Designing an antibody Fv against a Verrucomicrobiales four helix bundle protein

The starting design is an antibody Fv that lies across the helices of its target, a four helix bundle protein from Verrucomicrobiales, touching them mostly through its heavy chain.

Starting design: VH: EVQLVESGGGLVQPGGSLRLSCATSGFTFSIFEMSWVRQPPGKALEWLGFIEDEVGGSTTEYSASVKGRFSISRDNSQSILYLQMNTLRAEDSATYYCARTRIYSYGMDYWGQGTSVTVSS VL: DIVMTQSPSSLAVSAGEKVTMSCKSSQSLQNPFDGMNALAWYQQKPGQSPKLLIYWASNRYSGVPDRFTGSGSGTDFTLTINGVQAEDLAVYYCKQFYSGFTFGGGTKLELK

Target: MDPEPTKTFEDLEAWKSGREFRIFVFRNILPILTKAREYDLGDQLKRSSRSVTHNIAEGHGRFHFLDNYRFCSQARGSLNEVLDQIITCHDDSLISNDLYESGRDHFNKTLRILNGYMSWLKRSAQQQAPKKPLN

Modelled complex:
């Protein structure tokens, strides 16, 4: 039996995929950076990976489709920062090629889903069908 | 070195069941997606499904040809991938391969040698 | 479902010749945001499991000789072998990874 649906950002595939990528980073990459005493790079990666899901969640709370879209654009910017920092880890020989390629796979998944969601938001705004406020 | 070794194939009657195993080594199994692919004798490759990595929640997706009959699972602690095949038909006769996968990048970079399944009365 | 069609089904050439084979998809495999084409090529030699040759339509996988070239975009893709060698006797499969995975029917390369 399905429970009464609660429409939170947790239902968004973009948020779920961003969360998976953040967990991948925290579980597989950050411990390596700590052992290597790469505290600045680790802090950057921590912040950027958290920012992906934060911006998707904040956009979901916005009434207007274009406001939501703008937060998702910020999430995509943070997603690109995560990729750049993973490339940096690989270029500096801090992570294995297998781990680097797995990170890129997670990035590709999240980017594809986020772009699809952003396209839906843009189409919805153009149809002038604003998100109904919760009262 | 990366190794994938399938086992559990054999002769089975129509309507029967069979479980295939894919033992892996030489890489961190839990951070890779995995796929099953089959090839009937003398015929083309057919992708059957994949299972996501550990942080992806080990979510599965199946081809229409096997959805509802086949089930993919994984044991990340033992680095083993499984394919449970139920309600087997003659057209399921094939060599079954497991493959290390990058679903969203390039697909399958390492393949096992395959295990043979024959569905026959 | 995305349908992948390969042609020809087989071809025979002499060693050293240039070989071209076609793969067509029922819908575009090109991502509109980054232009990347979600297409891969695999080689399966007799009695062996498949091996990845080309990904993203034109990128050679590690260890793949320079004579293998992937090209094309959208719905039309080509694998070219410049200077076929005896060891290239195989069936070649294209595969889309835009939405799920779908293999083409294969092109069998025979050496005369």
């Amino acid at each position: 039996m399905d429970p009464e649906p609660t429409k939170t950002f947790e239902d968004l595939e973009a948020w779920k995929s961003g969360r998976e990528f953040r967990i991948f980073v925290f579980r597989n990459i950050l411990p390596i950076l700590t052992k290597a005493r790469e505290y600045d790079l680790g802090d950057q990666l921590k912040r950027s990976s958290r920012s992906v899901t934060h911006n998707i969640a904040e956009g979901h709370g916005r009434f207007h489709f274009l406001d939501n879209y703008r937060f998702c654009s910020q999430a995509r910017g943070s997603l690109n920062e995560v990729l750049d920092q993973i490339i940096t880890c690989h270029d500096d020989s801090l992570i294995s090629n297998d781990l680097y390629e797995s990170g890129r796979d997670h990035f590709n998944k999240t980017l594809r889903i986020l772009n699809g969601y952003m396209s839906w938001l843009k189409r919805s705004a153009q149809q002038q069908a604003p998100k109904k406020p919760l009262n | 070195e990366v190794q994938l070794v399938e086992s559990g194939g054999g002769l089975v009657q129509p309507g029967g069941s069979l479980r295939l195993s894919c033992a892996t080594s030489g890489f961190t199994f839990s951070i890779f997606e995995m796929s099953w692919v089959r090839q009937p004798p003398g015929k083309a490759l057919e992708w059957l499904g994949f299972i996501e990595d550990e942080v992806g929640g080990s979510t599965t997706e199946y081809s229409a040809s096997v959805k509802g009959r086949f089930s993919i699972s994984r044991d990340n602690s033992q680095s083993i991938l499984y394919l449970q095949m139920n309600t087997l038909r003659a057209e399921d006769s094939a060599t079954y391969y497991c493959a290390r996968t990058r679903i969203y990048s390039y697909g399958m970079d390492y393949w096992g040698q395959g295990t043979s399944v024959t569905v026959s009365s | 479902d995305i349908v992948m069609t390969q042609s020809p089904s087989s071809l025979a050439v002499s060693a050293g010749e240039k070989v071209t084979m076609s793969c067509k998809s029922s819908q575009s495999l090109q991502n509109p945001f980054d232009g990347m084409n979600a297409l891969a090529w695999y080689q399966q030699k007799p009695g062996q499991s498949p091996k990845l040759l080309i990904y993203w339509a034109s990128n050679r996988y590690s260890g793949v000789p320079d004579r293998f070239t992937g090209s094309g975009s959208g719905t039309d893709f080509t694998l070219t072998i410049n200077g076929v060698q005896a060891e290239d006797l195989a069936v070649y499969y294209c595969k889309q990874f835009y939405s799920g995975f779908t293999f083409g029917g294969g092109t069998k390369l025979e050496l005369k």

Binder residues carry H: for the heavy chain or L: for the light, and target residues have no prefix. Numbering is sequential along each chain. All structures are computer models, and all outcomes are predictions from them rather than measurements.

CDR-H3 occupies the middle of the site, where H:Y104 and H:S105 hydrogen-bond to D105 and N108, and H:R100 forms a salt bridge with D98. CDR-H1 rests on D98 and L99, CDR-H2 covers I23, F24 and H106, and the light chain reaches R112 and N115.

What does H:D53E/H:I103A do? Predicted binding is reduced, so the starting design remains the current lead. H:D53 hydrogen-bonds to H106, whereas the longer glutamate loses that bond and sits near E20, which probably repels it. Position H:103 only grazes D105 either way, though its share in the loss is unknown.

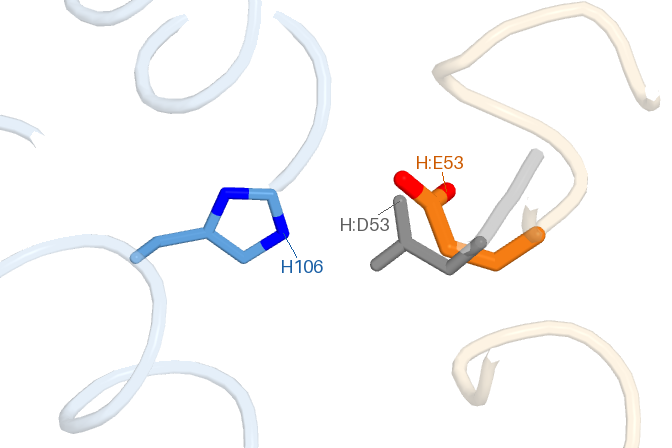
H:D53E beside H106, with the old side chain gray, the new one orange and target residues blue. The close-ups each come from a single predicted structure, whose polar contacts are dashed; the text follows the consensus of the predictions, so the two can differ.

How does H:I31E/H:F32Y fare in CDR-H1? It is predicted to bind far worse. H:I31 lies against L99 and bonds to S102 through its backbone, while glutamate hardly engages either. H:Y32 hydrogen-bonds to D98, where phenylalanine had packed. Putting a charge beside nonpolar L99 may cost more than this new bond returns.

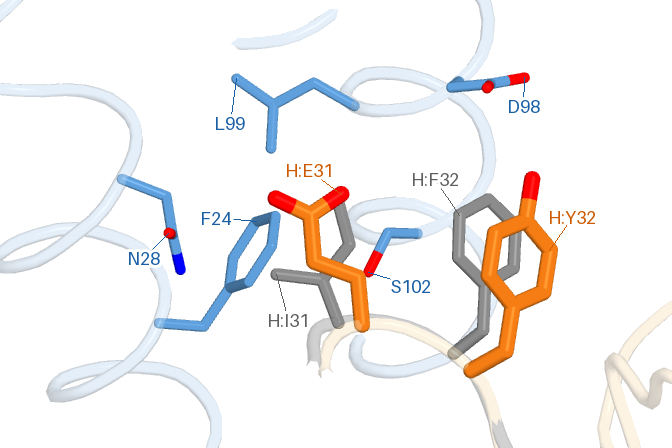
H:I31E/H:F32Y with F24, N28, D98, L99 and S102.

What about H:G56S/L:A38L? Predicted binding improves, and this variant becomes the current lead. Serine gives CDR-H2 a hydrogen bond to E20, which glycine only brushed. In CDR-L1, leucine just reaches R112, where alanine had no lasting contact. Either mutation could be responsible.

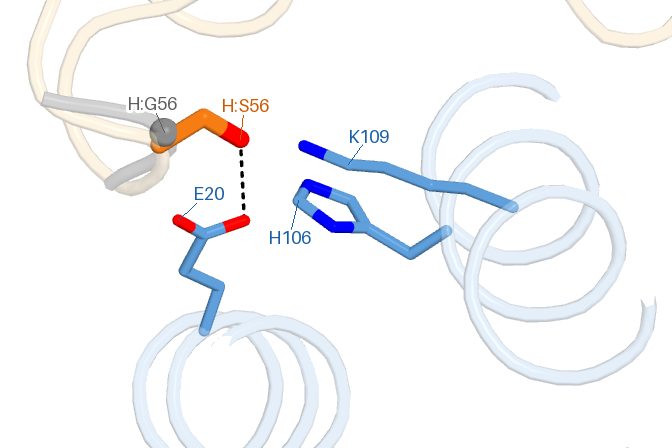
H:G56S with E20, H106 and K109.

What follows from H:I31P/H:F32A? The variant is predicted to bind worse. Proline keeps the L99 contact and the backbone bond to S102, and also meets F24. Alanine, however, gives up the phenyl ring's packing against D98, E101 and S102, a plausible source of the loss.

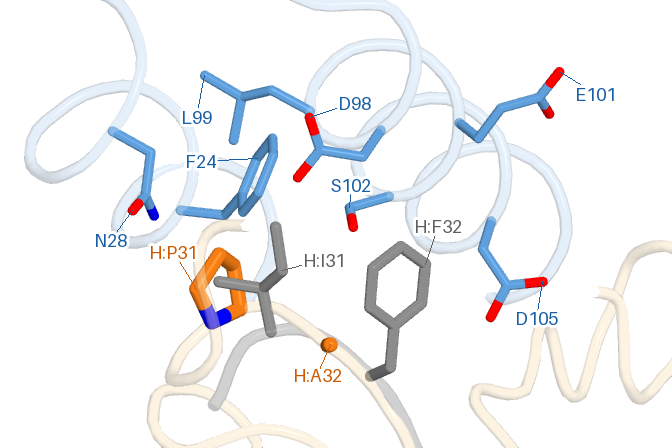
H:I31P/H:F32A among target residues including F24, D98, L99, E101 and S102.

Does H:E52K/L:L38A make a difference? Predicted binding is about unchanged, and the current lead stays. The salt bridge from H:E52 to K109 disappears, as does the faint touch of L:L38 on R112. The binder shifts, bringing H:I31 against F24 and H:I103 against D105 and H106, which may compensate.

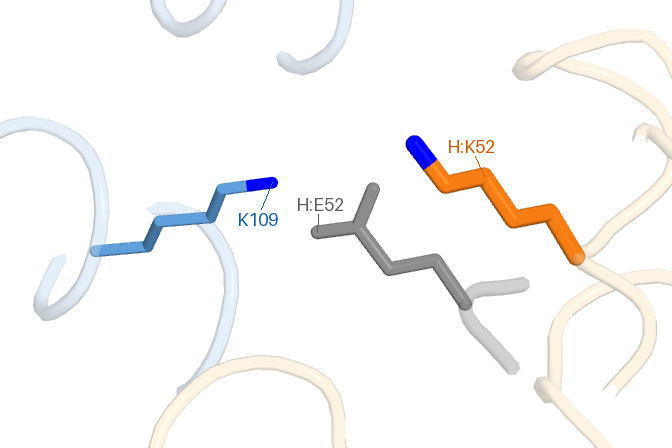
H:E52K beside K109.

What happens with L:N31Y/L:F33Y in CDR-L1? This variant is predicted to bind better and takes over as the current lead. Where asparagine only skimmed R112, L:Y31 lies against it and hydrogen-bonds to the backbone of R112 and G116. L:Y33 keeps the contact phenylalanine made with N115. The contacts suggest that tyrosine's reach at L:31 matters, although neither mutation is tested alone.

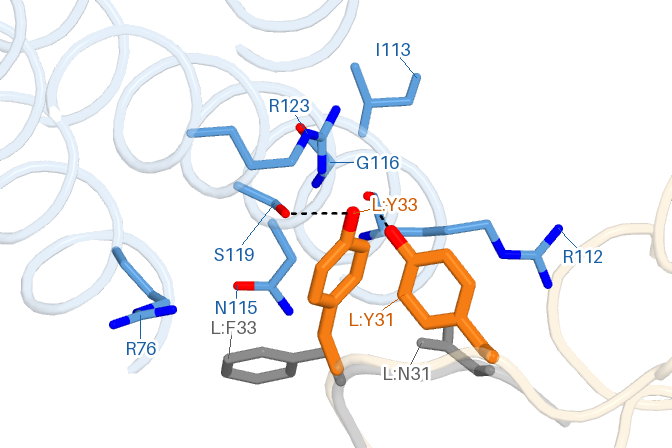
L:N31Y/L:F33Y with target residues including R112, N115, G116 and S119.

How does CDR-H3 respond to H:Y104N/H:S105G? Predicted binding falls sharply. In the current lead, H:Y104 spreads over N108, K109 and R112, and H:S105 hydrogen-bonds to D105. The variant cannot be placed reliably, so its contacts are unknown. Removing a broad ring while adding a flexible glycine may both shrink the interface and loosen the loop.

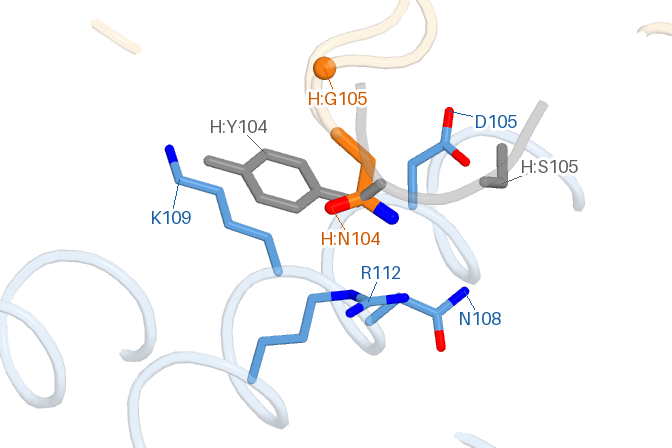
H:Y104N/H:S105G with D105, N108, K109 and R112.

What does L:L38's neighbor in CDR-L1 contribute after L:Y31W? Predicted binding stays about level, and tyrosine is retained. Tryptophan still rests on R112 but lacks the bonds to the target backbone, while L:Y33 picks up R76. Aromatic packing may therefore matter more here than those bonds.

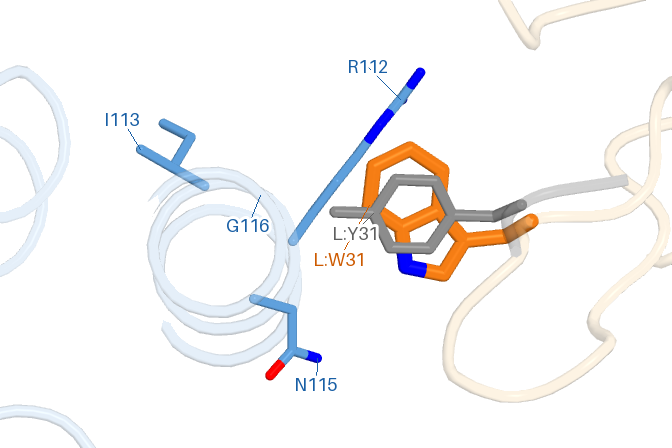
L:Y31W with R112, I113, N115 and G116.

And H:S105Y? It is predicted to bind worse. Serine's hydrogen bond to D105 is exchanged for ring contact with R104. Both side chains have a hydroxyl, but this spot seems to suit one held close to the backbone.

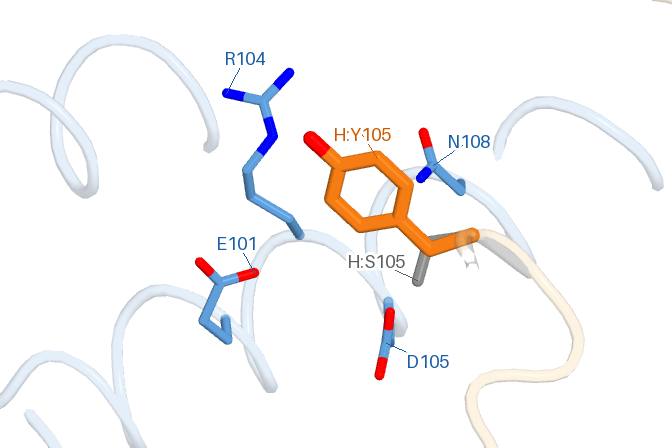
H:S105Y with E101, R104, D105 and N108.

What is the effect of H:T101E? Predicted binding is greatly reduced. H:T101 has no lasting contact with the target and the variant has no dependable pose, so contacts do not explain this. Glutamate might distort CDR-H3 or be repelled by the acidic surface that the loop faces.

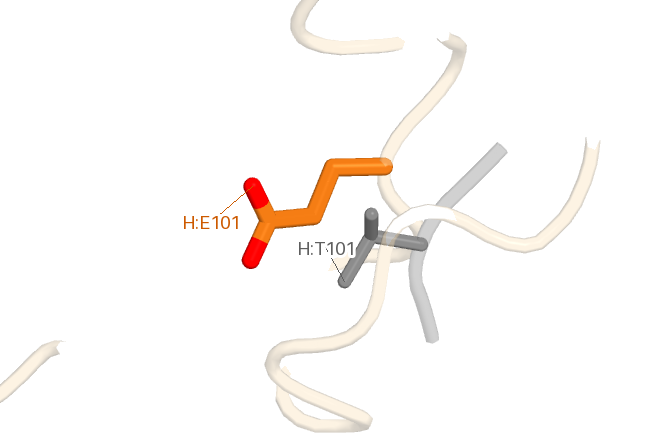
H:T101E, with no target residue near enough to draw.

Where does H:S105N/L:Y31K leave the design? It is predicted to bind far worse, with no trustworthy placement on the target. The mutations replace both the serine that bonds to D105 and the ring on R112, and lysine may also repel that arginine. Their effects cannot be separated.

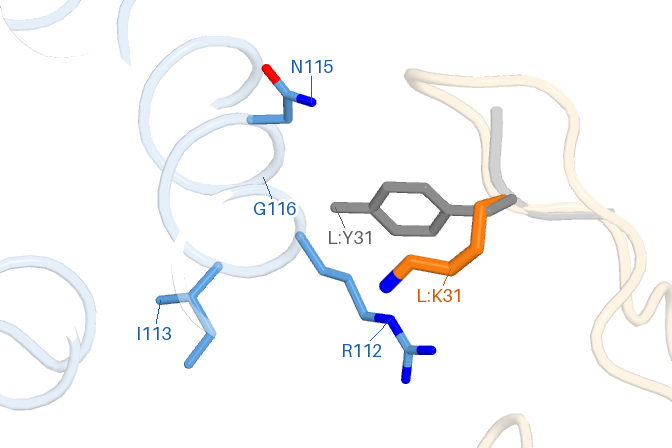
L:Y31K with R112, I113, N115 and G116, the variant overlaid on the earlier design's pose.

What comes of H:E33S? Predicted binding is improved, making this the current lead. Neither side chain holds a steady target contact, but in the starting design H:E33 lay near D105, so removing its charge may ease the approach to this acidic patch. The backbones of H:I103 and H:Y104 now bond to D105, and H:D53 bonds to H106. Meanwhile H:T28 lets go of D98, and H:R102 loses its salt bridge to D105.

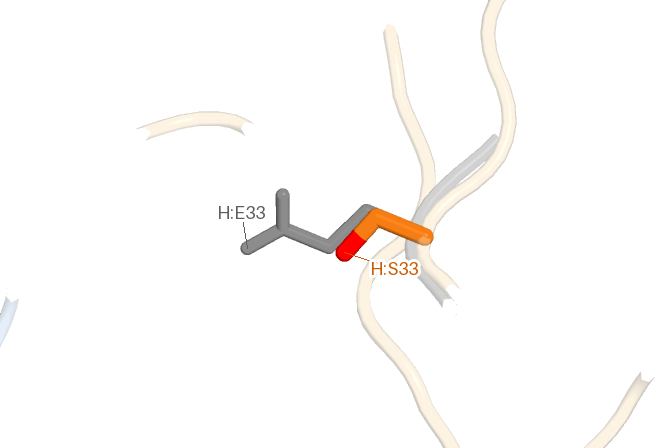
H:E33S, with no target residue within drawing range.

How does H:Y106K/L:L38S compare? This variant is predicted to bind worse. H:Y106 hydrogen-bonds to E101, whereas lysine finds no stable partner despite its complementary charge. Serine at L:38 loses most of leucine's contact with R112. New salt bridges elsewhere, including L:D34 to R112, apparently do not offset the losses.

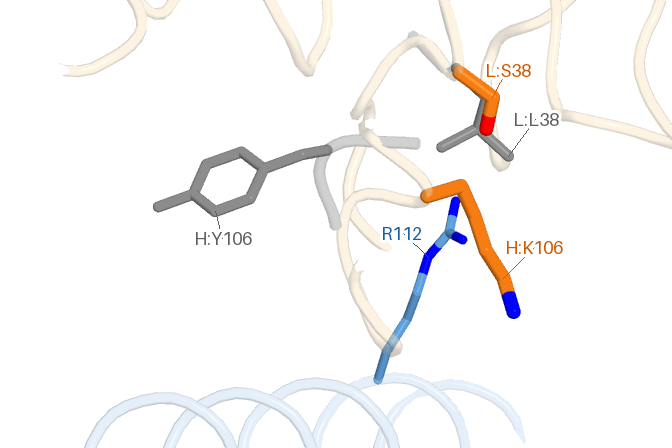
H:Y106K/L:L38S with R112, the old binder overlaid on the new pose.

What does H:E52I/L:L38Y change? Predicted binding is much the same, so the current lead stands. Isoleucine gives up the K109 salt bridge, while tyrosine preserves packing against R112. New hydrogen bonds from L:Y33 to R123 and from the L:Y98 backbone to R112 may balance the loss.

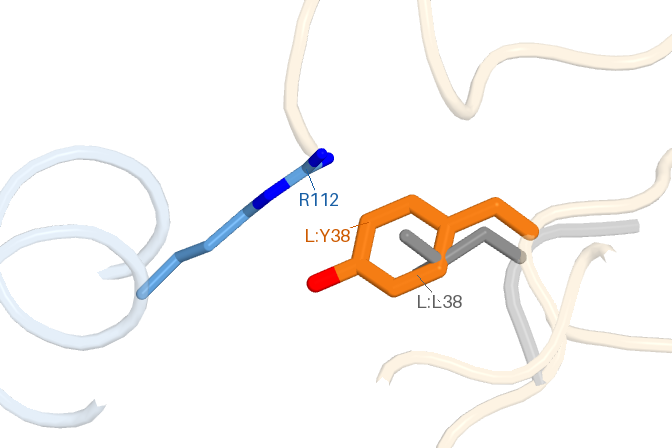
L:L38Y beside R112.

The best design overall carries H:E33S/H:G56S/L:N31Y/L:F33Y/L:A38L. It is predicted to bind far better than the start, and its interface is modelled with confidence.

Final design: VH: EVQLVESGGGLVQPGGSLRLSCATSGFTFSIFSMSWVRQPPGKALEWLGFIEDEVSGSTTEYSASVKGRFSISRDNSQSILYLQMNTLRAEDSATYYCARTRIYSYGMDYWGQGTSVTVSS VL: DIVMTQSPSSLAVSAGEKVTMSCKSSQSLQYPYDGMNLLAWYQQKPGQSPKLLIYWASNRYSGVPDRFTGSGSGTDFTLTINGVQAEDLAVYYCKQFYSGFTFGGGTKLELK

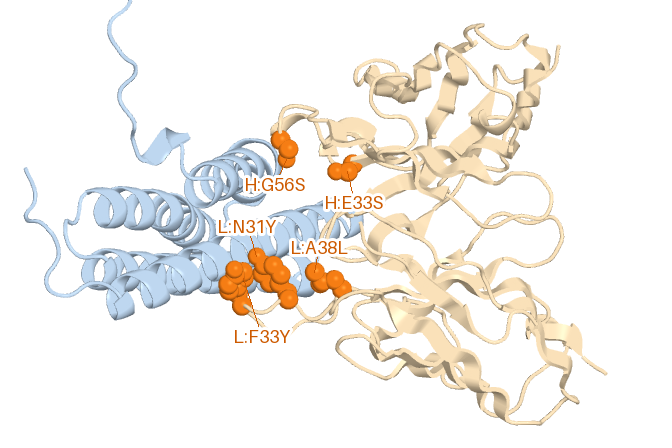
The final complex, with the target pale blue, the binder pale orange and side chains that differ from the start as orange spheres.

Against this target, the predictions favor a CDR-H3 with a broad aromatic at H:104 over N108, K109 and R112, a small hydroxyl at H:105 for D105, and tyrosine at H:106 for E101, alongside the unaltered H:R100 bridge to D98. Around that core they favor nonpolar bulk at H:31 and H:32, short polar side chains at H:53 and H:56, and a small neutral residue at H:33. In the light chain, an aromatic at L:31 and a sizeable side chain at L:38 suit R112. Several of these preferences rest on paired mutations, as does the apparent dispensability of the H:E52 salt bridge.

The predictions argue against glutamate at H:33 or H:101 and a bulky ring at H:105. Less directly, they also discourage glutamate at H:31 or H:53, lysine at L:31 or H:106, and removing the rings at H:32 and H:104.